# Shaping a minibinder for RecF

Our target is the DNA replication and repair protein RecF from Verrucomicrobiota.

Target sequence: MLRLLALNLENFRNVESASLSFEGDRIFMLGPNGQGKTNLLEAIGLSSNLRSFRKSGLDGLVRDGQEQTRLFCRFLNDSGEEREVFLSFRTKGDKHLEVDGEKVSKLGDFLGEFPSVALSSRDLRLIRDGPAERRRWLDLLLSTSSADYFSTLQAFHRALRERNALLKQDGGDQELDAFEQALIPAAVRLRGMRADALPLLSTSLAGSYEVLSGGEEEAGVDYRPDISLESEEEYRDRLLSDRARDRIIGSTRRGPHRDDFTFLLNSRDARSYASEGQQRGLVLALRLSEFSYICDTRKRVPVLLADDVLGELDSARKANFEKLLPSSAQVFASGTSFPPSDEPESWETFRVSSGSFSKS

Starting binder: SDDDALERFRRAAASYDDEDDLEYFLWFEFLLLLAGFSPFSDDDDDDDDSSSISLEEFLEVARFTRRMLEEWRRRR

This is the structural model for those sequences.
Amino acid sequence: MLRLLALNLENFRNVESASLSFEGDRIFMLGPNGQGKTNLLEAIGLSSNLRSFRKSGLDGLVRDGQEQTRLFCRFLNDSGEEREVFLSFRTKGDKHLEVDGEKVSKLGDFLGEFPSVALSSRDLRLIRDGPAERRRWLDLLLSTSSADYFSTLQAFHRALRERNALLKQDGGDQELDAFEQALIPAAVRLRGMRADALPLLSTSLAGSYEVLSGGEEEAGVDYRPDISLESEEEYRDRLLSDRARDRIIGSTRRGPHRDDFTFLLNSRDARSYASEGQQRGLVLALRLSEFSYICDTRKRVPVLLADDVLGELDSARKANFEKLLPSSAQVFASGTSFPPSDEPESWETFRVSSGSFSKS
Amino acid sequence: SDDDALERFRRAAASYDDEDDLEYFLWFEFLLLLAGFSPFSDDDDDDDDSSSISLEEFLEVARFTRRMLEEWRRRR
Repeated sequence: MLRLLALNLENFRNVESASLSFEGDRIFMLGPNGQGKTNLLEAIGLSSNLRSFRKSGLDGLVRDGQEQTRLFCRFLNDSGEEREVFLSFRTKGDKHLEVDGEKVSKLGDFLGEFPSVALSSRDLRLIRDGPAERRRWLDLLLSTSSADYFSTLQAFHRALRERNALLKQDGGDQELDAFEQALIPAAVRLRGMRADALPLLSTSLAGSYEVLSGGEEEAGVDYRPDISLESEEEYRDRLLSDRARDRIIGSTRRGPHRDDFTFLLNSRDARSYASEGQQRGLVLALRLSEFSYICDTRKRVPVLLADDVLGELDSARKANFEKLLPSSAQVFASGTSFPPSDEPESWETFRVSSGSFSKS
Repeated sequence: SDDDALERFRRAAASYDDEDDLEYFLWFEFLLLLAGFSPFSDDDDDDDDSSSISLEEFLEVARFTRRMLEEWRRRR
């Protein structure tokens, strides 16, 4: 079981300085909204696998009036080894990501080393917003699960950008042919890896949702590829037939960068069919299926980060969520009131005020 | 080489005319930035840190390109 043992923050968001040690597997951040609960969870997510779950993104990451932020995590892995992650940003200078004092040389190897899964109110965007949100979700999950996926994603993204630049410059057919030699194999490989992953995720999603909802409704996720990409020849033929239109638009119209993924409830599109309460339950179940996927593929138990997600559930769904919390996972949760639990004393609680944290 | 990392990043971001494509590009380059890589790096890149862009430069480009894309859509 991966466990976060210690967290140090300097000048991160509203946190001037924090030094926390965690003894248990159930940690709760208690305090009013806007006091720093989310900032602590965000720091863990960034230090684990570069996960961000905030709308604002990177704005205000370094504390106001400061030039640098520092994040430090000490993890205990499944082998009983203590591992240290150091992440530092300067507003106008260098950034550093180090593991055990050594600079990370391959990002794809890092993404799966200290996995975390975040549950937040922002997760409704996966159902409600456009396909780019769903692509980013899947690409981070599969990159966390496979360094091969991340390498393929990099190759595709680079080749796609180069092809698009040439299309905007009105480049010749021979030059387009050359860049397509890298683009096409990467596209077909991404398609295959997604096609292999989505049925497993859909099965896991259905299982988690059944527990959460009490068994009346069937959840799923369908892969909606933009075009058929079963072979390199097939994509090559499509790129050639679309080339004139791609030149007019100045970008590549078709490929895995246009894929979508439809979340289903009772075989209907959850975006239009499901109530807000059903959608909230669906994204919780989806994040738990993500947890299971990483466990199965990496043989590593992620840390769970639950940023104020329980307050919007009724009592029955809160109880069912508690049943879904993996006993093998360390959980960091946040809220404005004490967690709804049969054993509230089992949670190691920190009170949060104005970027400061004190153990209760 | 002859182009610095900031100018290459600015030019790439400005090339997007679709909000979803821009946001995916910014997200992907953000992962590289957080890890201390230069824009467009791959796993085999041995470039030193002096070729990367700063967090402030990334944010300025992101804000500027988002605003320009929004203004372009409103003028239609």

Nothing here is measured: all structures and binding effects are computational predictions.

## Trial 1: D49N/S52N

On a first look, D49N/S52N leaves predicted binding about level. In the binder's long loop, Asn49 gains a hydrogen bond to target Asp94, a partner the old aspartate would tend to repel. Asn52, like the serine, only grazes target Lys95. The starting binder remains our template, the best design so far.

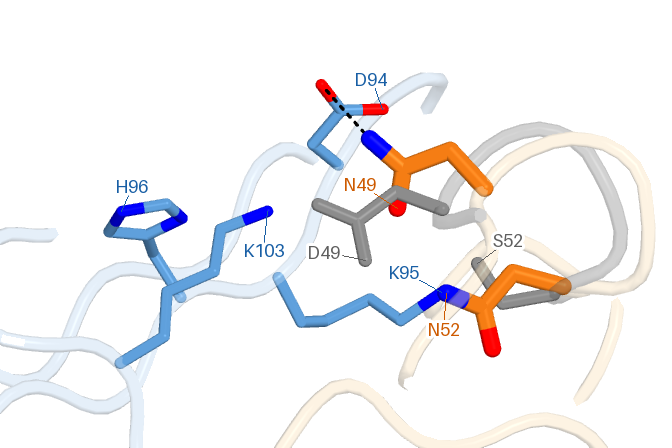
D49N/S52N near target Asp94 and Lys95, with old side chains gray, new ones orange and target residues blue. These views use one predicted model apiece and draw its polar contacts as dashes; the description keeps to bonds found in a majority of the models.

## Trial 2: F28L/D42G

In the modelled complex, F28L/D42G binds far less favorably than the template. Phe28, on binder helix 2, normally rests against target Phe150, Leu153 and Gln154, while loop residue Asp42 pairs with target Arg158. Leucine offers less surface and glycine no charge, but the variant cannot be placed reliably, and we cannot separate these effects.

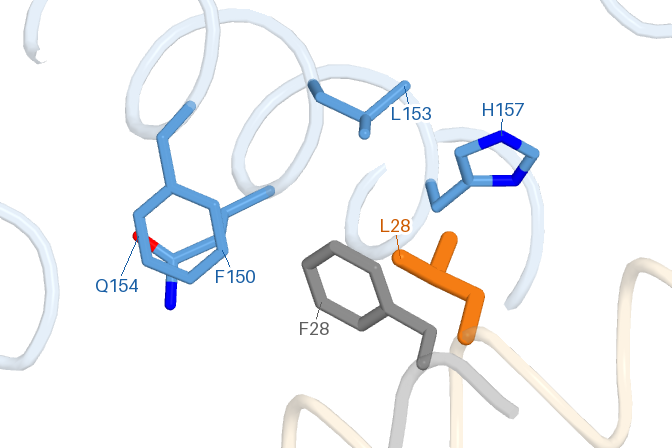
F28L beside target Phe150, Leu153, Gln154 and His157.

## Trial 3: D18P/R63T

D18P/R63T is predicted to lose much of its affinity. In the template, loop residue Asp18 has no stable partner, and Arg63 on helix 3 forms a salt bridge with target Asp59. Threonine cannot supply that charge, and proline may strain the turn into helix 2. Without a dependable structure, both remain guesses.

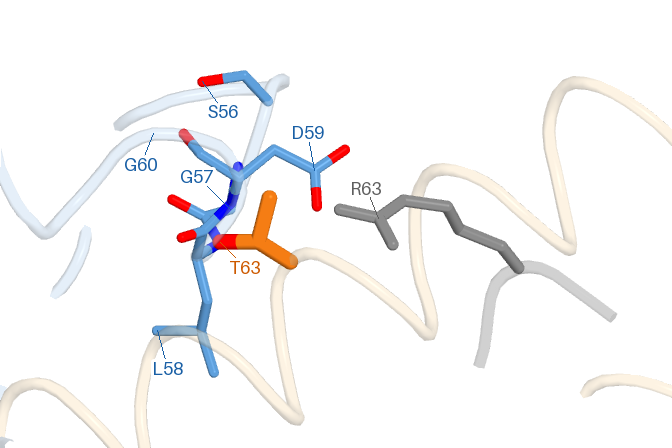
R63T laid onto the template's pose, near target Ser56, Leu58 and Asp59.

## Trial 4: D18A/L59F

With D18A/L59F, we expect binding to fall sharply. The template's Leu59, on helix 3, lies against target Leu58 and Asp59, where a rigid ring may not fit. However, the variant's placement is uncertain, and we have again removed Asp18, which could matter to the binder's own fold.

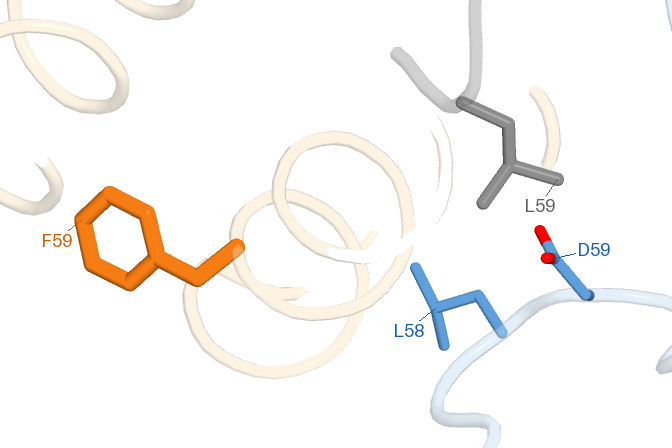
L59F laid onto the template's pose, beside target Leu58 and Asp59.

## Trial 5: G36D/S52W

G36D/S52W is one to drop, with far worse predicted binding. Both original loop residues brush target Lys95. Asp36 now forms salt bridges with target Lys95 and Lys103, while Trp52 finds no lasting partner, and binder Ser41 loses its backbone hydrogen bond to target Gln154. Perhaps the loop needs glycine's flexibility more than it needs new charge pairs.

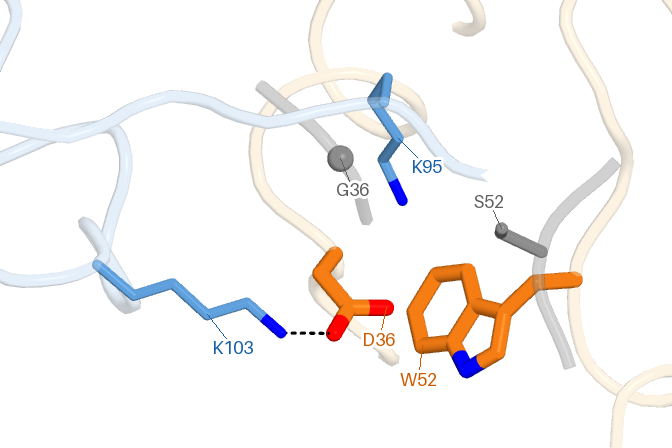
G36D/S52W with target Lys95 and Lys103.

## Trial 6: L55V/F58W/L59I

Relative to the template, L55V/F58W/L59I weakens the computed association. On helix 3, Trp58 and Ile59 keep their predecessors' contacts around target Leu58, but the shorter Val55 hardly reaches it. Binder Trp27 also slips off target Leu140. Looser packing may explain the loss, though no single substitution can be blamed.

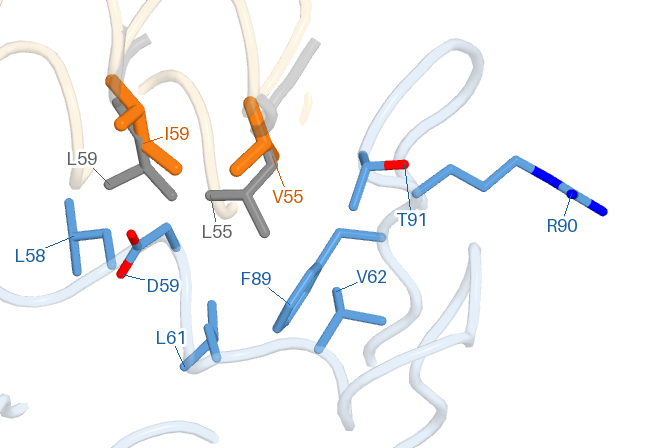
L55V/L59I near target Leu58, Asp59, Phe89 and Thr91.

## Trial 7: L33R/D42T/D43E

L33R/D42T/D43E seems to hurt predicted binding badly. The template's Leu33, on helix 2, leans on target Lys95, so arginine would bring like charges together. In the loop, threonine cannot replace Asp42's salt bridge, and lengthening Asp43 may disturb its hydrogen bond to the backbone of target Leu107. No trustworthy pose emerges to test these ideas.

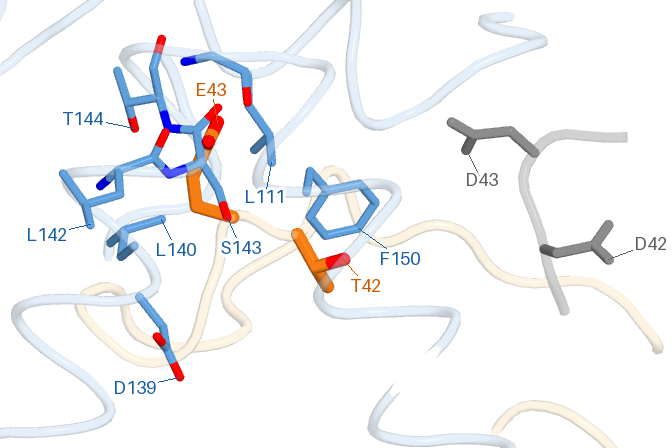
D42T/D43E laid onto the template's pose, with target Asp139, Leu140 and Phe150.

## Trial 8: P39L/D42A

In the modelled complex, P39L/D42A binds more favorably than the template. Pro39 makes no persistent contact, whereas Leu39 reaches from the loop to target His157 and Arg158, and its backbone hydrogen-bonds to target Arg161. Ala42 gives up the salt bridge to target Arg158, so that pairing appears dispensable here. The new packing plausibly outweighs it, and we carry both substitutions forward.

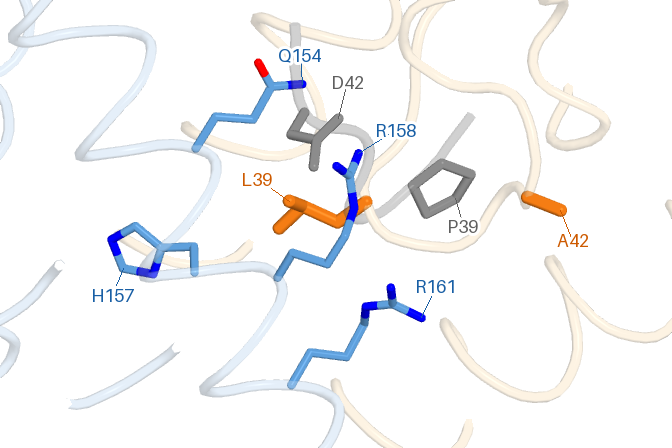
P39L/D42A near target His157, Arg158 and Arg161, with the old binder laid onto the new pose.

## Trial 9: L31F/S54T

L31F/S54T is predicted to roughly keep the new template's affinity. On helix 2, Leu31 touches target Leu50, and phenylalanine extends that reach to target Leu111, Leu140 and Phe150. Loop residue Thr54 meets target Lys92 just as serine does. The broader hydrophobic contact brings no evident net benefit, so the template stays.

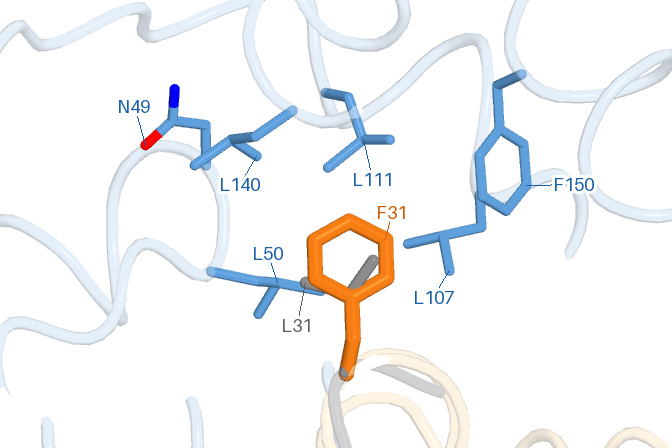
L31F among target Leu50, Leu111, Leu140 and Phe150.

## Trial 10: A35G/D49A/S54T

With A35G/D49A/S54T, we expect binding to increase. At the end of helix 2, Gly35 retains only a trace of alanine's contact with target Leu97 and Leu107. In the loop, Ala49 skims target Arg158, where Asp49 had no regular partner, and Thr54 stays against target Lys92. These contacts do not explain the gain. All three substitutions join the template.

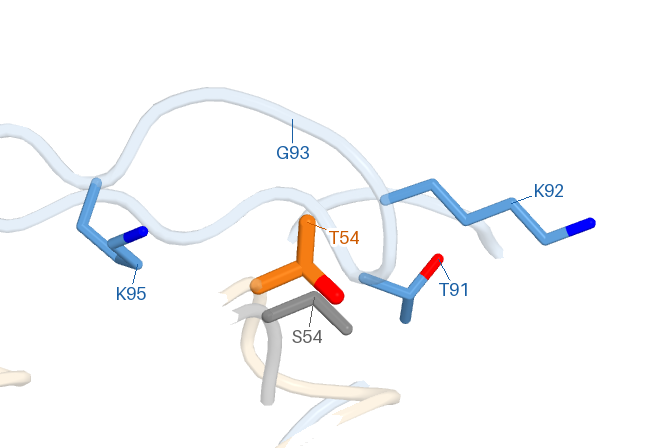
S54T beside target Thr91, Lys92, Gly93 and Lys95.

## Trial 11: D21E/F30G/L31F

D21E/F30G/L31F brings no real gain or loss in predicted binding. Along helix 2, Glu21 preserves aspartate's salt bridges to target Arg135 and Arg258. Gly30 surrenders the ring that covers target Leu58 and Leu61, while Phe31 adds target Leu111 and Leu140. Binder Leu34 and Leu55 now meet target Leu58, possibly compensating. We keep the template.

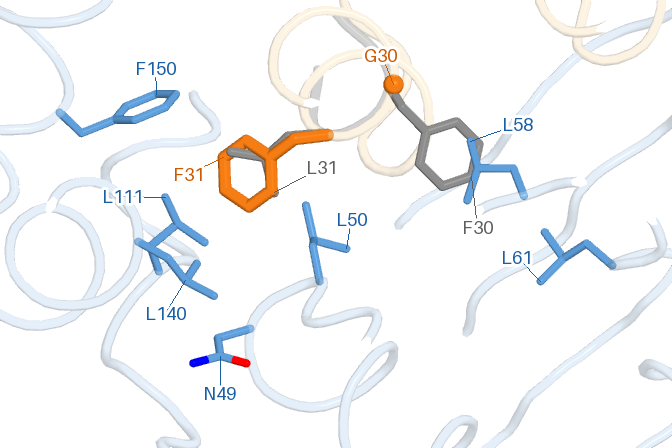
F30G/L31F with target Leu50, Leu58, Leu61 and Phe150.

## Trial 12: L31M/L32Y/L34A

Relative to the template, L31M/L32Y/L34A greatly weakens the computed association. Together, these helix 2 leucines cover target Leu50, Phe89 and Phe150. We have no reliable view of the new contacts, but shrinking one leucine to alanine and swapping another for a bulkier, more polar tyrosine could spoil the hydrophobic fit.

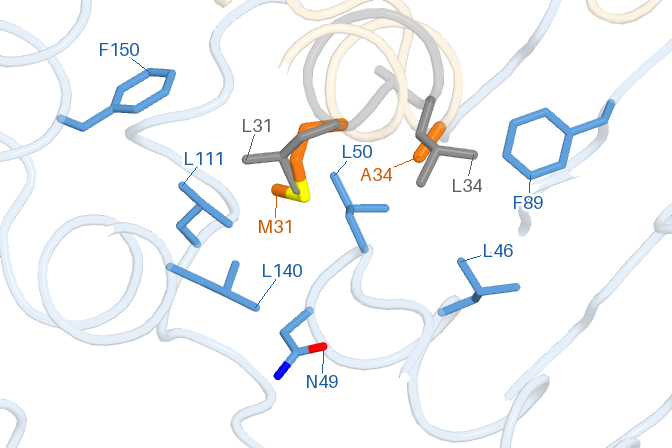
L31M/L34A near target Leu46, Leu50, Phe89 and Phe150.

## Trial 13: S15A/L39I/D46E

S15A/L39I/D46E seems to hurt predicted binding. On helix 1, Ala15 keeps serine's contact with target Lys168, while loop residue Glu46 loses a faint touch on target Lys106. Ile39 largely withdraws from leucine's site at target His157, Arg158 and Arg161, and binder Leu31 and Leu32 leave target Phe150. Branching close to the backbone may suit position 39 poorly.

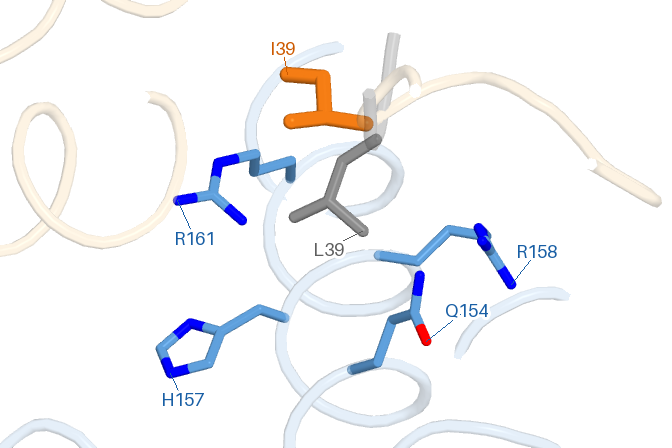
L39I beside target Gln154, His157, Arg158 and Arg161.

## Trial 14: D46L/L55V/E56L

In the modelled complex, D46L/L55V/E56L binds far less favorably. Leu46 finds no partner, and Val55 shifts from target Thr91 to Phe89 and Lys95. The template's Glu56 rests on target Lys92 and makes a main-chain hydrogen bond with target Thr91; Leu56 simply lies against Thr91. The start of helix 3 may have lost its anchoring.

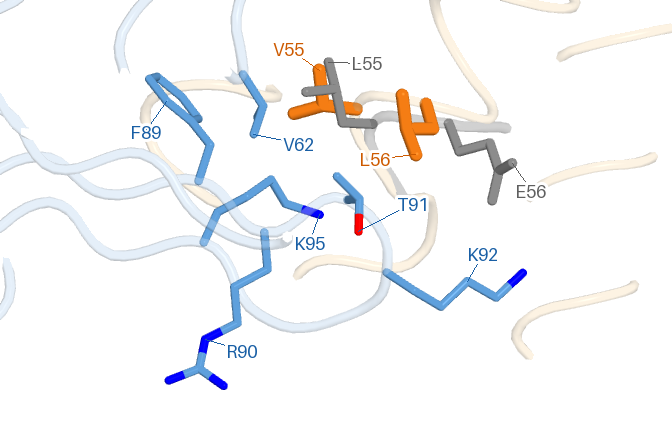
L55V/E56L near target Phe89, Thr91, Lys92 and Lys95.

## Trial 15: L31F/E56A

L31F/E56A is predicted to lose affinity. Phe31 again adds target Leu111 and Leu140. Ala56 keeps the main-chain bond to target Thr91 but leaves target Lys92. Since earlier variants containing L31F come out level, suspicion falls on losing glutamate, whose length and charge suit a neighboring lysine, though this trial does not isolate it.

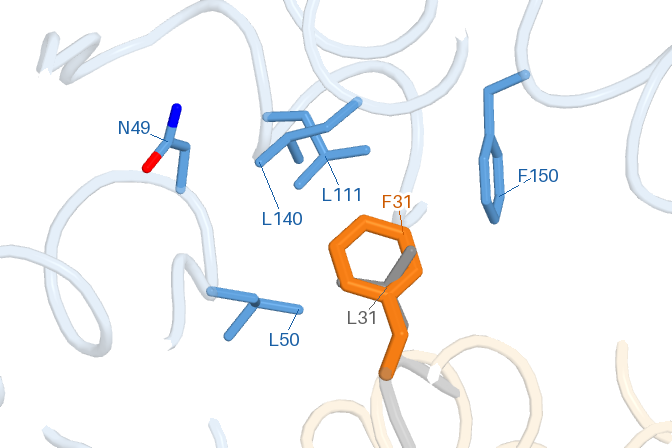
L31F with target Asn49, Leu50, Leu111, Leu140 and Phe150.

## Trial 16: L32F/L55M/E56F

With L32F/L55M/E56F, we expect binding to decrease steeply. In the template, Leu32 meets target Phe150, while Leu55 and Glu56 hold the target loop at Thr91 and Lys92. Aromatic rings might crowd either site, and the glutamate's charge is gone again. The pose is too uncertain to say more.

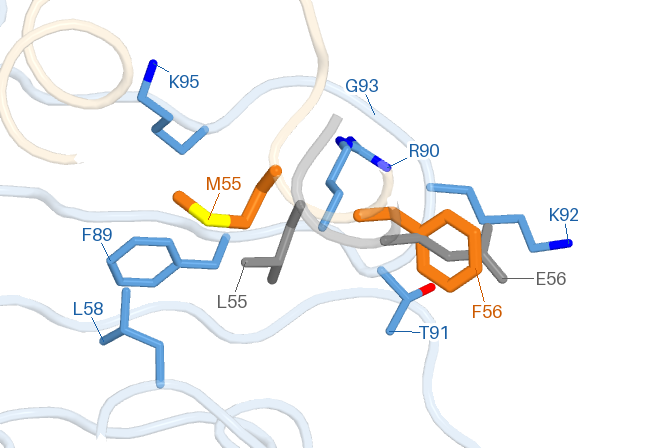
L55M/E56F near target Leu58, Phe89, Thr91 and Lys92.

## Trial 17: L26I/L31F

L26I/L31F is one to leave behind, with worse predicted binding. On helix 2, Ile26 grazes target Leu58, where leucine has no consistent contact. Phe31 makes its familiar additions, but binder Phe28 loses target Phe150. The rings may compete, yet the same loss accompanies a level result in trial 11, so the explanation is incomplete.

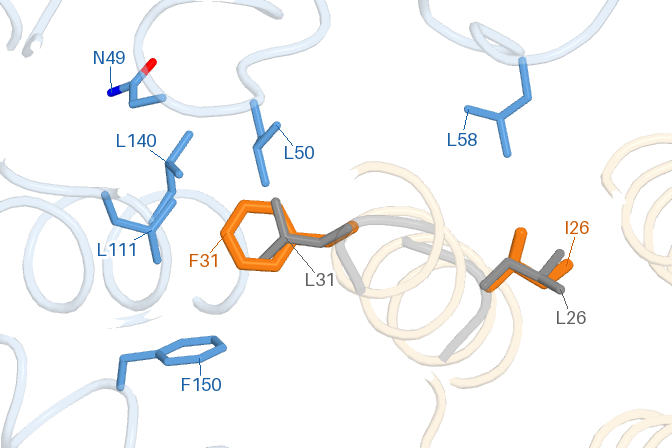
L26I/L31F with target Leu50, Leu58, Leu140 and Phe150.

## The design and its lessons

Our best design comes from trial 10 and carries A35G/P39L/D42A/D49A/S54T. It is predicted to bind far better than the start, with a confidently modelled interface.

Final binder: SDDDALERFRRAAASYDDEDDLEYFLWFEFLLLLGGFSLFSADDDDDDASSSITLEEFLEVARFTRRMLEEWRRRR

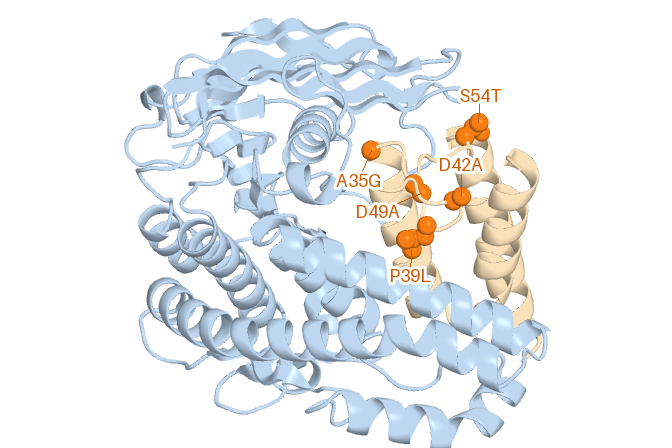
The final complex, with the target pale blue, the binder pale orange and the substituted side chains as orange spheres.

So what does RecF want? The predictions favor a hydrophobic face on binder helix 2, with aromatic Trp27 against target Leu140, Phe28 against target Phe150, and leucines at 31, 32 and 34 covering target Leu50, Phe89 and Phe150. Polar contacts flank it: binder Tyr24 hydrogen-bonds to target Asp139 and His157, and an acid at 21 pairs with target Arg135 and Arg258. Tyr24 and Trp27 are never varied, so their roles rest on contacts alone.

Beyond that helix, the predictions favor leucine at binder position 39, against target His157, Arg158 and Arg161. On helix 3, they favor leucines at 55 and 59, glutamate at 56 beside target Lys92, and arginine at 63 opposite target Asp59.

They discourage trimming Phe28 or Leu34, putting a positive charge at 33, replacing Gly36, or making position 56 hydrophobic, although each warning comes from combined substitutions. Nor do they reward contact for its own sake: phenylalanine at 31 consistently touches more of the target, yet no variant carrying it improves predicted binding.